# Reading a nanobody interface with FeoA

The target is a FeoA family protein from Wielerella bovis, and the binder is a nanobody. Structures and outcomes here are all computed, so read every effect on binding as a prediction.

Target sequence: MNAIQLDALPKGMIATITEIITNPHFGEHDDSVSQRLVALGFGQGQTVEVVARGILGTGPYAVRLGNQSQFFLRHAEARKIMCIPSQAA

Starting design: EVQLVESGGGLVRAGGSLRLSCAASLRTLDINRLAFGWFRQDPGKEREFVAAIFWSDGLTSYPDSVKGRFTISKDNARNAVYLQMNNLKPEDTAVYYCAVDEGVFSVNGKADYWGQGTQVTVSS

Modelled complex:
């Protein structure tokens, strides 16, 4: 099963987070952004669902974690979150 | 690292309008990495998400309960955000809090930094 970035996860589909990856958009701040995401609960093994998107589909992303925490993410943060959708390959 | 001061609360009749302000004093954080928002809280209840704005691109989000009535905006020159509240209802009565998160915005009332709150009272 291949992991996808969260920004590619269809609305309403539950996925399991596998890792947080780098995004050149953040430059020297990338590591602190990754640490922040993990601290908020976007760690390996956590489930995630995109519950809403912006009108143009580029963000913000409203997401819900398995522990019921909810967040708004921008496109750049969403692209850092790798996940495996509940649909098996 | 962030101090937030809300103002603009008060008493208003149903159907009226108020504009809340939140002035931010930033010491070490880059404002372009922050998301600002408003929450409200009745005594004894959890804080309820009202509005959020990402500073760098101005993207906004609202729950259905206030969509179309409330508008969040920012003032780049003053490092401030505003909440324009129109067509107010008695159920909008609450203490309104300004909040700031880095990178993402937490909807469940777990933001990194909070103001002291401003009372909004909507009479029937």
């Amino acid at each position: 099963m291949n992991a996808i970035q969260l920004d590619a996860l269809p609305k309403g589909m539950i996925a399991t987070i596998t890792e947080i990856i780098t995004n050149p958009h953040f430059g020297e701040h990338d590591d602190s952004v990754s640490q922040r995401l993990v601290a908020l609960g976007f760690g390996q093994g956590q489930t995630v669902e995109v519950v809403a998107r912006g009108i143009l589909g580029t963000g913000p992303y409203a997401v819900r974690l398995g522990n019921q925490s909810q967040f708004f993410l921008r496109h750049a943060e969403a692209r850092k979150i790798m996940c495996i959708p509940s649909q098996a390959a | 690292e962030v101090q937030l001061v809300e103002s603009g609360g008060g008493l208003v009749r149903a159907g009226g309008s108020l504009r809340l302000s939140c002035a931010a004093s930033l010491r070490t954080l880059d404002i372009n990495r922050l998301a600002f928002g408003w929450f409200r809280q009745d005594p004894g209840k959890e804080r309820e998400f009202v509005a959020a704005i990402f500073w760098s691109d101005g993207l906004t989000s609202y729950p259905d309960s206030v969509k179309g009535r409330f508008t969040i905006s920012k003032d780049n020159a003053r490092n401030a955000v505003y909440l324009q509240m129109n067509n107010l209802k008695p159920e909008d009565t609450a203490v309104y809090y300004c909040a700031v998160d880095e990178g993402v915005f937490s909807v469940n009332g777990k933001a990194d930094y909070w103001g002291q709150g401003t009372q909004v009272t909507v009479s029937s």

Numbering is sequential along each chain, with no antibody scheme applied.

The binder's CDR3 runs along a target strand, with F105 and V107 making backbone hydrogen bonds to the target's F72 and Q70. Binder residues F49, F54 and S61 also gather around F72. On a target helix, R36 forms salt bridges with the binder's D101 and D112. This design is the first lead, and each new design is compared with the current lead.

## 1. N108S

N108S, in CDR3, is predicted to weaken binding. The asparagine rests against the target's S69 and Q70 and hydrogen-bonds to the Q70 backbone. Serine may be too short to make that bond, though the variant has no reliable pose to check.

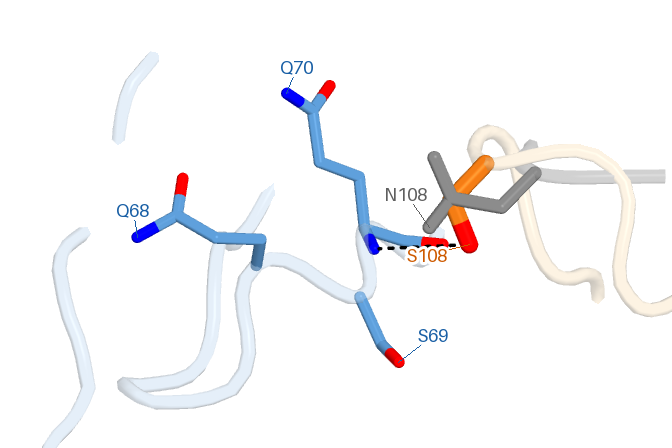
N108S near target Q68, S69 and Q70, with the old side chain gray, the new one orange and target residues blue. Throughout, dashed lines are the polar contacts of just the one model drawn; a bond that most other predictions lack is treated as absent in the text.

## 2. V107L

With V107L in CDR3, computed binding goes up. Leucine keeps valine's backbone bond to the target's Q70 and its packing against Q70 and F72, and it also reaches F71. The added hydrophobic contact probably outweighs the binder's V104 losing touch with target L40. This design becomes the current lead.

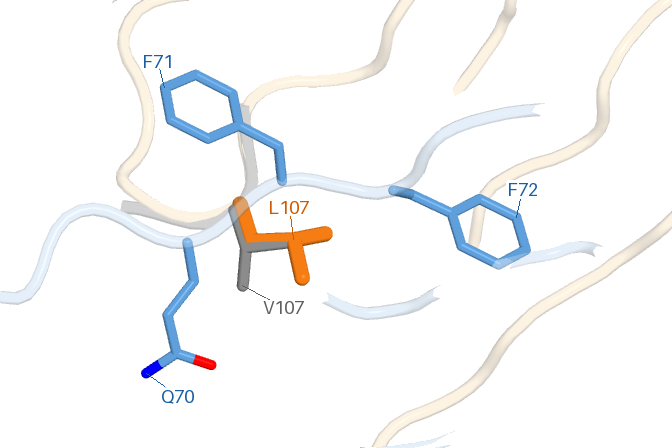
V107L beside target Q70, F71 and F72.

## 3. N108L

Predicted affinity is much lower with N108L. Leucine is about the size of asparagine, but its side chain cannot hydrogen-bond to the target's Q70 backbone. No placement of this variant is dependable, but the serine and leucine results together suggest a need for both reach and polarity.

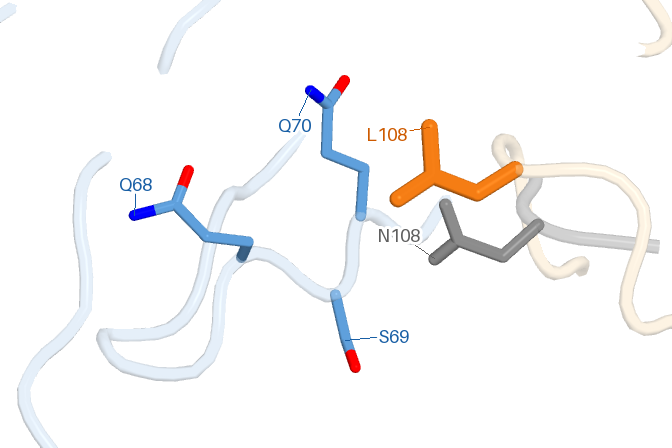
N108L near target Q68, S69 and Q70.

## 4. S56R

The CDR2 substitution S56R is predicted to diminish binding sharply. Serine hydrogen-bonds to the target's R74, and arginine would bring a bulky positive group up to that positive residue. Repulsion and crowding are plausible causes, although the new pose is uncertain.

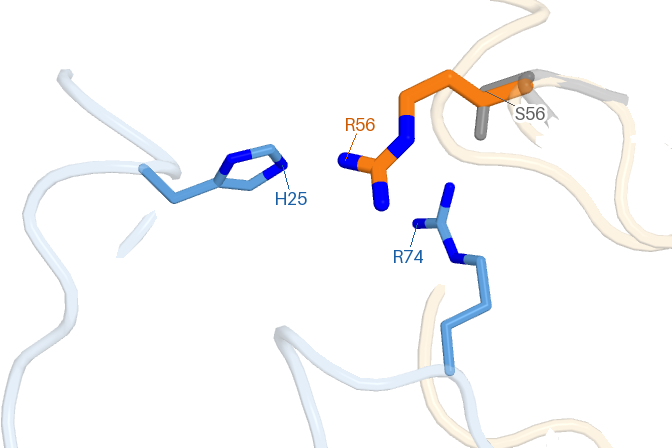
S56R laid onto the earlier design's pose, with target H25 and R74.

## 5. V104M

A design carrying V104M in CDR3 is predicted to bind far more weakly. In the current lead, this valine sits against the target's L73. Methionine is also hydrophobic, but its longer, flexible chain may fit the space poorly. The model cannot place this variant with confidence.

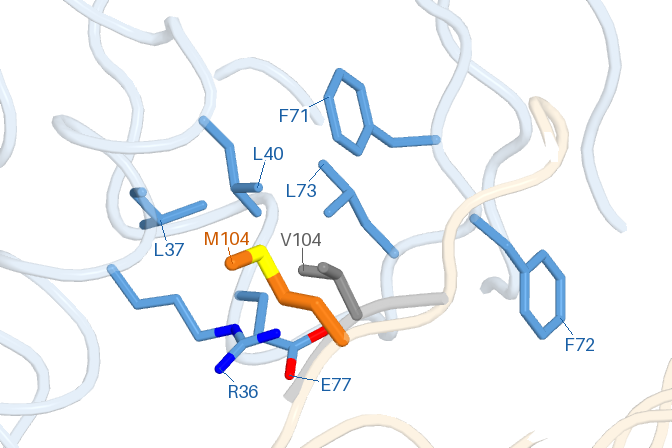
V104M among target L37, L40, F71 and L73.

## 6. D57S

Computed binding goes down with D57S in CDR2. The aspartate only grazes the target's R74, but opposite charges attract without close contact. Neutral serine may forfeit that attraction, a tentative reading because its pose is unreliable.

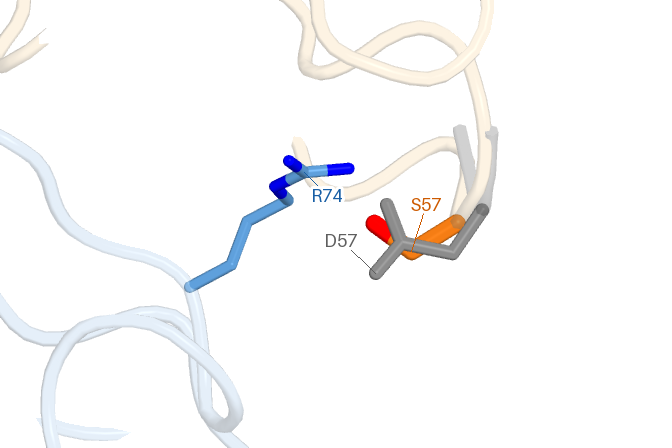
D57S laid onto the earlier design's pose, near target R74.

## 7. S106R

S106R, in CDR3, is predicted to boost binding greatly. Serine touches the target's F71, while arginine packs against both F71 and L40, and the binder's V104 regains contact with L40. The new positive charge lies close to the target's R36, which would usually be a liability. Arginine's long hydrocarbon stem probably covers enough hydrophobic surface to compensate. The current lead now carries V107L and S106R.

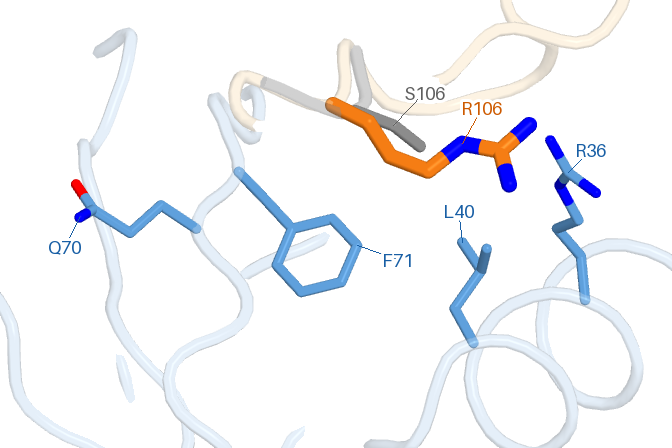
S106R with target R36, L40 and F71.

## 8. R33K

In CDR1, R33K is predicted to weaken binding. Both side chains are positive and both lie against the target's H29, so the contacts leave the drop unexplained.

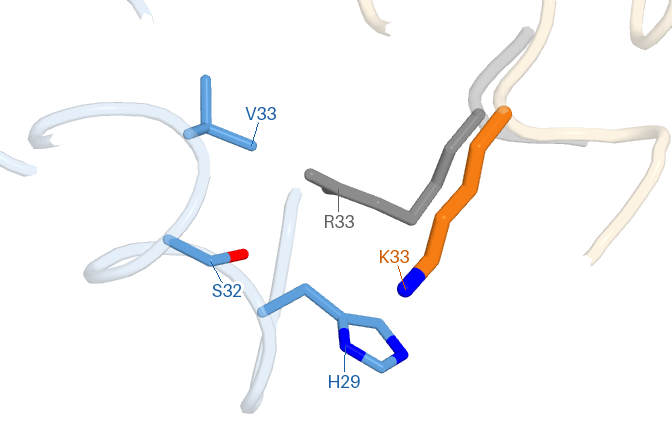
R33K near target H29, S32 and V33.

## 9. D57T

With D57T, predicted affinity is lower. Threonine, like aspartate, only brushes the target's R74, and elsewhere the binder's V104 loses contact with target F71. As with serine, the missing negative charge is a plausible cause.

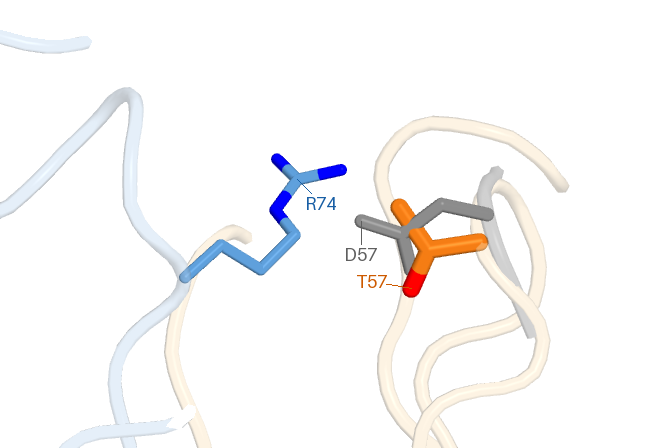
D57T near target R74.

## 10. D57I

D57I makes computed binding go down steeply, and no trustworthy pose emerges. All three replacements remove a negative charge near the target's R74. Isoleucine also gives up side-chain hydrogen bonding, which may explain its larger cost.

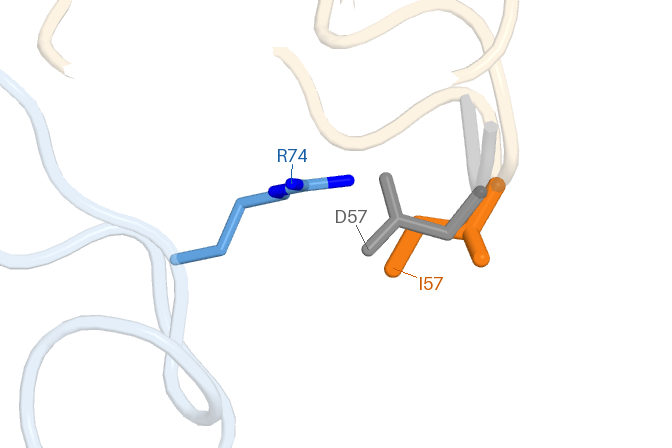
D57I laid onto the earlier design's pose, near target R74.

## 11. N32D

The CDR1 substitution N32D leaves predicted affinity about the same. Both asparagine and aspartate make only marginal contact with the target's R74. Adding negative charge in this general area is evidently not enough, and the current lead keeps N32.

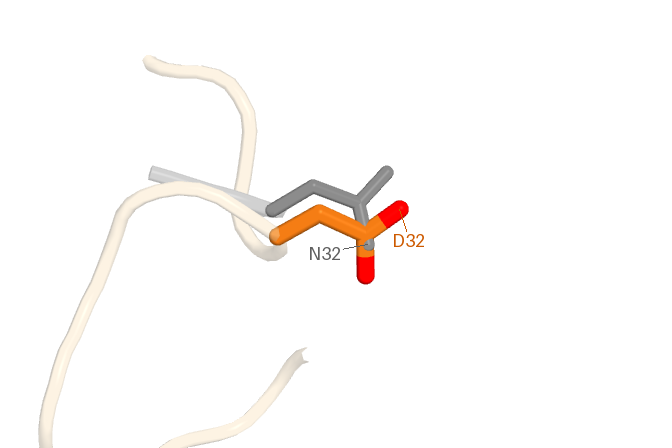
N32D, with no target residue close enough to be drawn.

## 12. G103N

G103N, in CDR3, is predicted to strengthen binding. Glycine has no side chain and scarcely meets the target's R74 and E77. Asparagine packs against target V33 and E77 and hydrogen-bonds to E77, apparently filling unused space with a suitable polar group. Elsewhere, the backbone of the binder's N32 gains a hydrogen bond to R74, and its F105 gains packing against target F72. G103N joins V107L and S106R in the current lead.

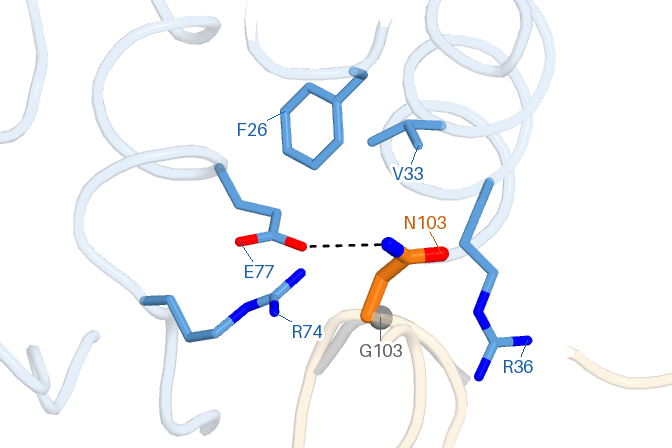
G103N among target V33, R74 and E77.

## 13. F54Y

With F54Y in CDR2, the design is predicted to bind more weakly. Phenylalanine lies against the target's F72, L73 and R74. Tyrosine adds hydrogen bonds to E77 and the F72 backbone but loses L73.

The surroundings shift too. The binder's R33 gains contact with target H29, and its L59 with F72 and R74. However, the binder's N32 loses its bond to R74, F49 leaves F72, and N103 leaves V33. Accommodating the hydroxyl may cost more than its hydrogen bonds return.

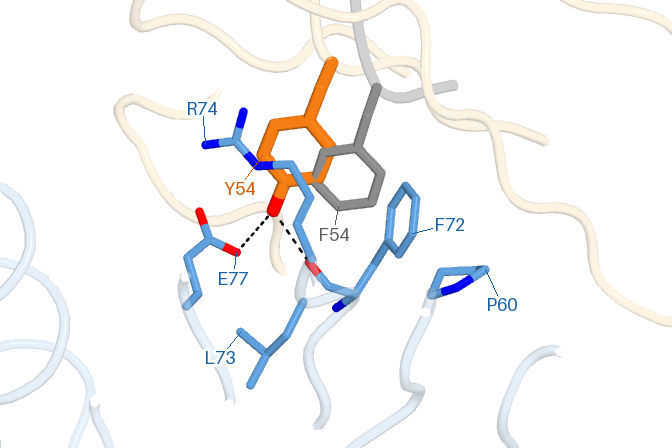
F54Y beside target F72, L73, R74 and E77.

## 14. D112Y

Predicted affinity is far lower for D112Y in CDR3. Aspartate forms a salt bridge with the target's R36, whereas neutral tyrosine hardly reaches it. The binder's N108 gains a hydrogen bond to the target's Q68 backbone, but this seems a poor exchange for the charge pair.

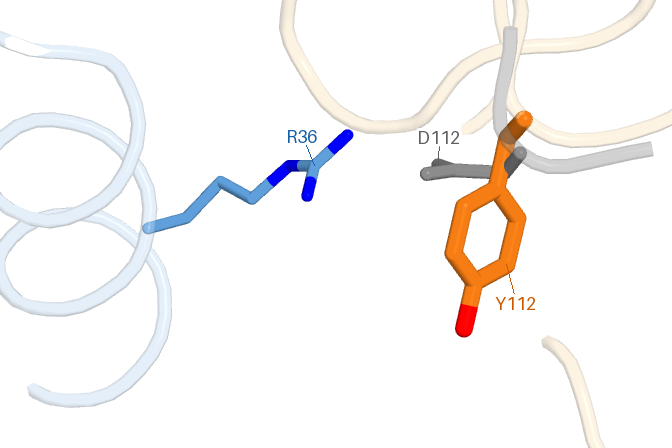
D112Y near target R36.

## 15. V104M

V104M, now made in the updated lead, is again predicted to diminish binding strongly. Valine packs against the target's L40, F71 and L73, and methionine keeps these and adds L37. The binder's R33 also gains contact with target H29.

Meanwhile, the binder's N103 loses its V33 packing and E77 hydrogen bond, and N32 loses its bond to R74. The longer side chain may displace its neighbors. Since methionine also fares badly before N103 is present, poor fit at position 104 itself is the likelier common cause.

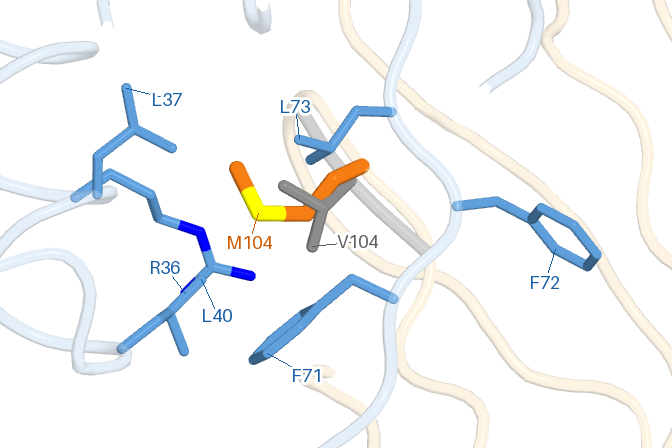
V104M among target L37, L40, F71 and L73.

## 16. E102L

Computed binding is essentially unchanged by E102L in CDR3. Glutamate and leucine both hydrogen-bond to the target's R36 through their backbone, which probably explains why the side chain matters so little. The current lead keeps E102.

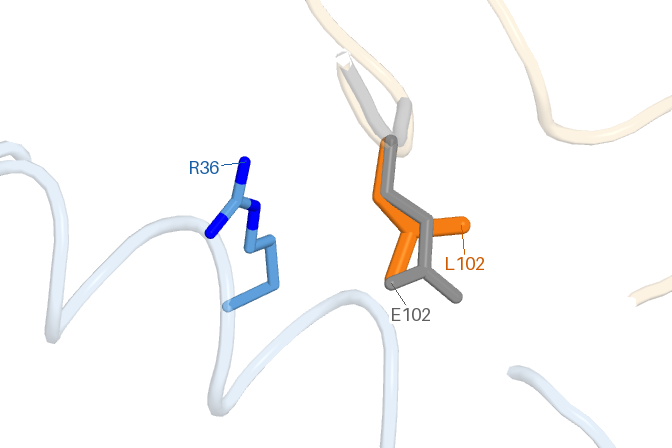
E102L near target R36.

## The final design

The best design overall carries G103N, S106R and V107L, all in CDR3. It is predicted to bind much more tightly than the starting design, and its interface is modeled with confidence.

Final sequence: EVQLVESGGGLVRAGGSLRLSCAASLRTLDINRLAFGWFRQDPGKEREFVAAIFWSDGLTSYPDSVKGRFTISKDNARNAVYLQMNNLKPEDTAVYYCAVDENVFRLNGKADYWGQGTQVTVSS

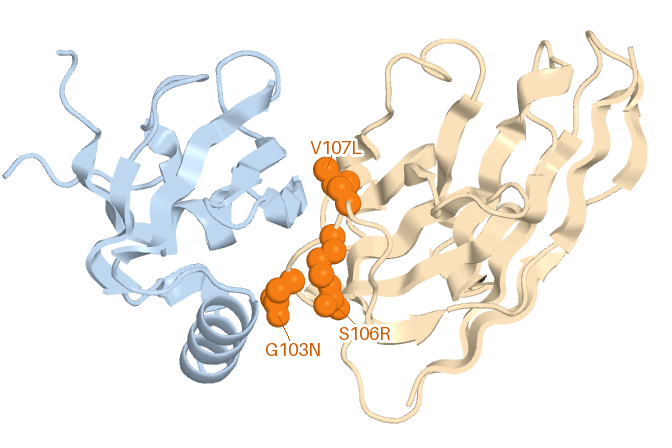
The final complex, with the target pale blue, the binder pale orange and the side chains of G103N, S106R and V107L as orange spheres.

## What this target wants from a binder

The predictions favor a CDR3 that pairs with the target's Q70 and F72 through its backbone while covering the hydrophobic surface of L40, F71, F72 and L73. On the binder, that means compact valine at 104, long-stemmed arginine at 106, leucine at 107 and phenylalanine rather than tyrosine at 54.

Around this core, the predictions favor well-placed polar groups: asparagine at 103 for target E77, asparagine at 108 for the Q70 backbone, and serine at 56 and aspartate at 57 near R74. Target R36 pairs with the binder's D101 and D112, though only D112 is tested. Arginine is preferred to lysine at binder position 33, while positions 32 and 102 tolerate the substitutions tried.

The predictions argue against removing the negative charge at binder positions 57 or 112, putting arginine at 56, or lengthening 104 to methionine. Extra contacts appear to help only when the surrounding interface stays largely intact.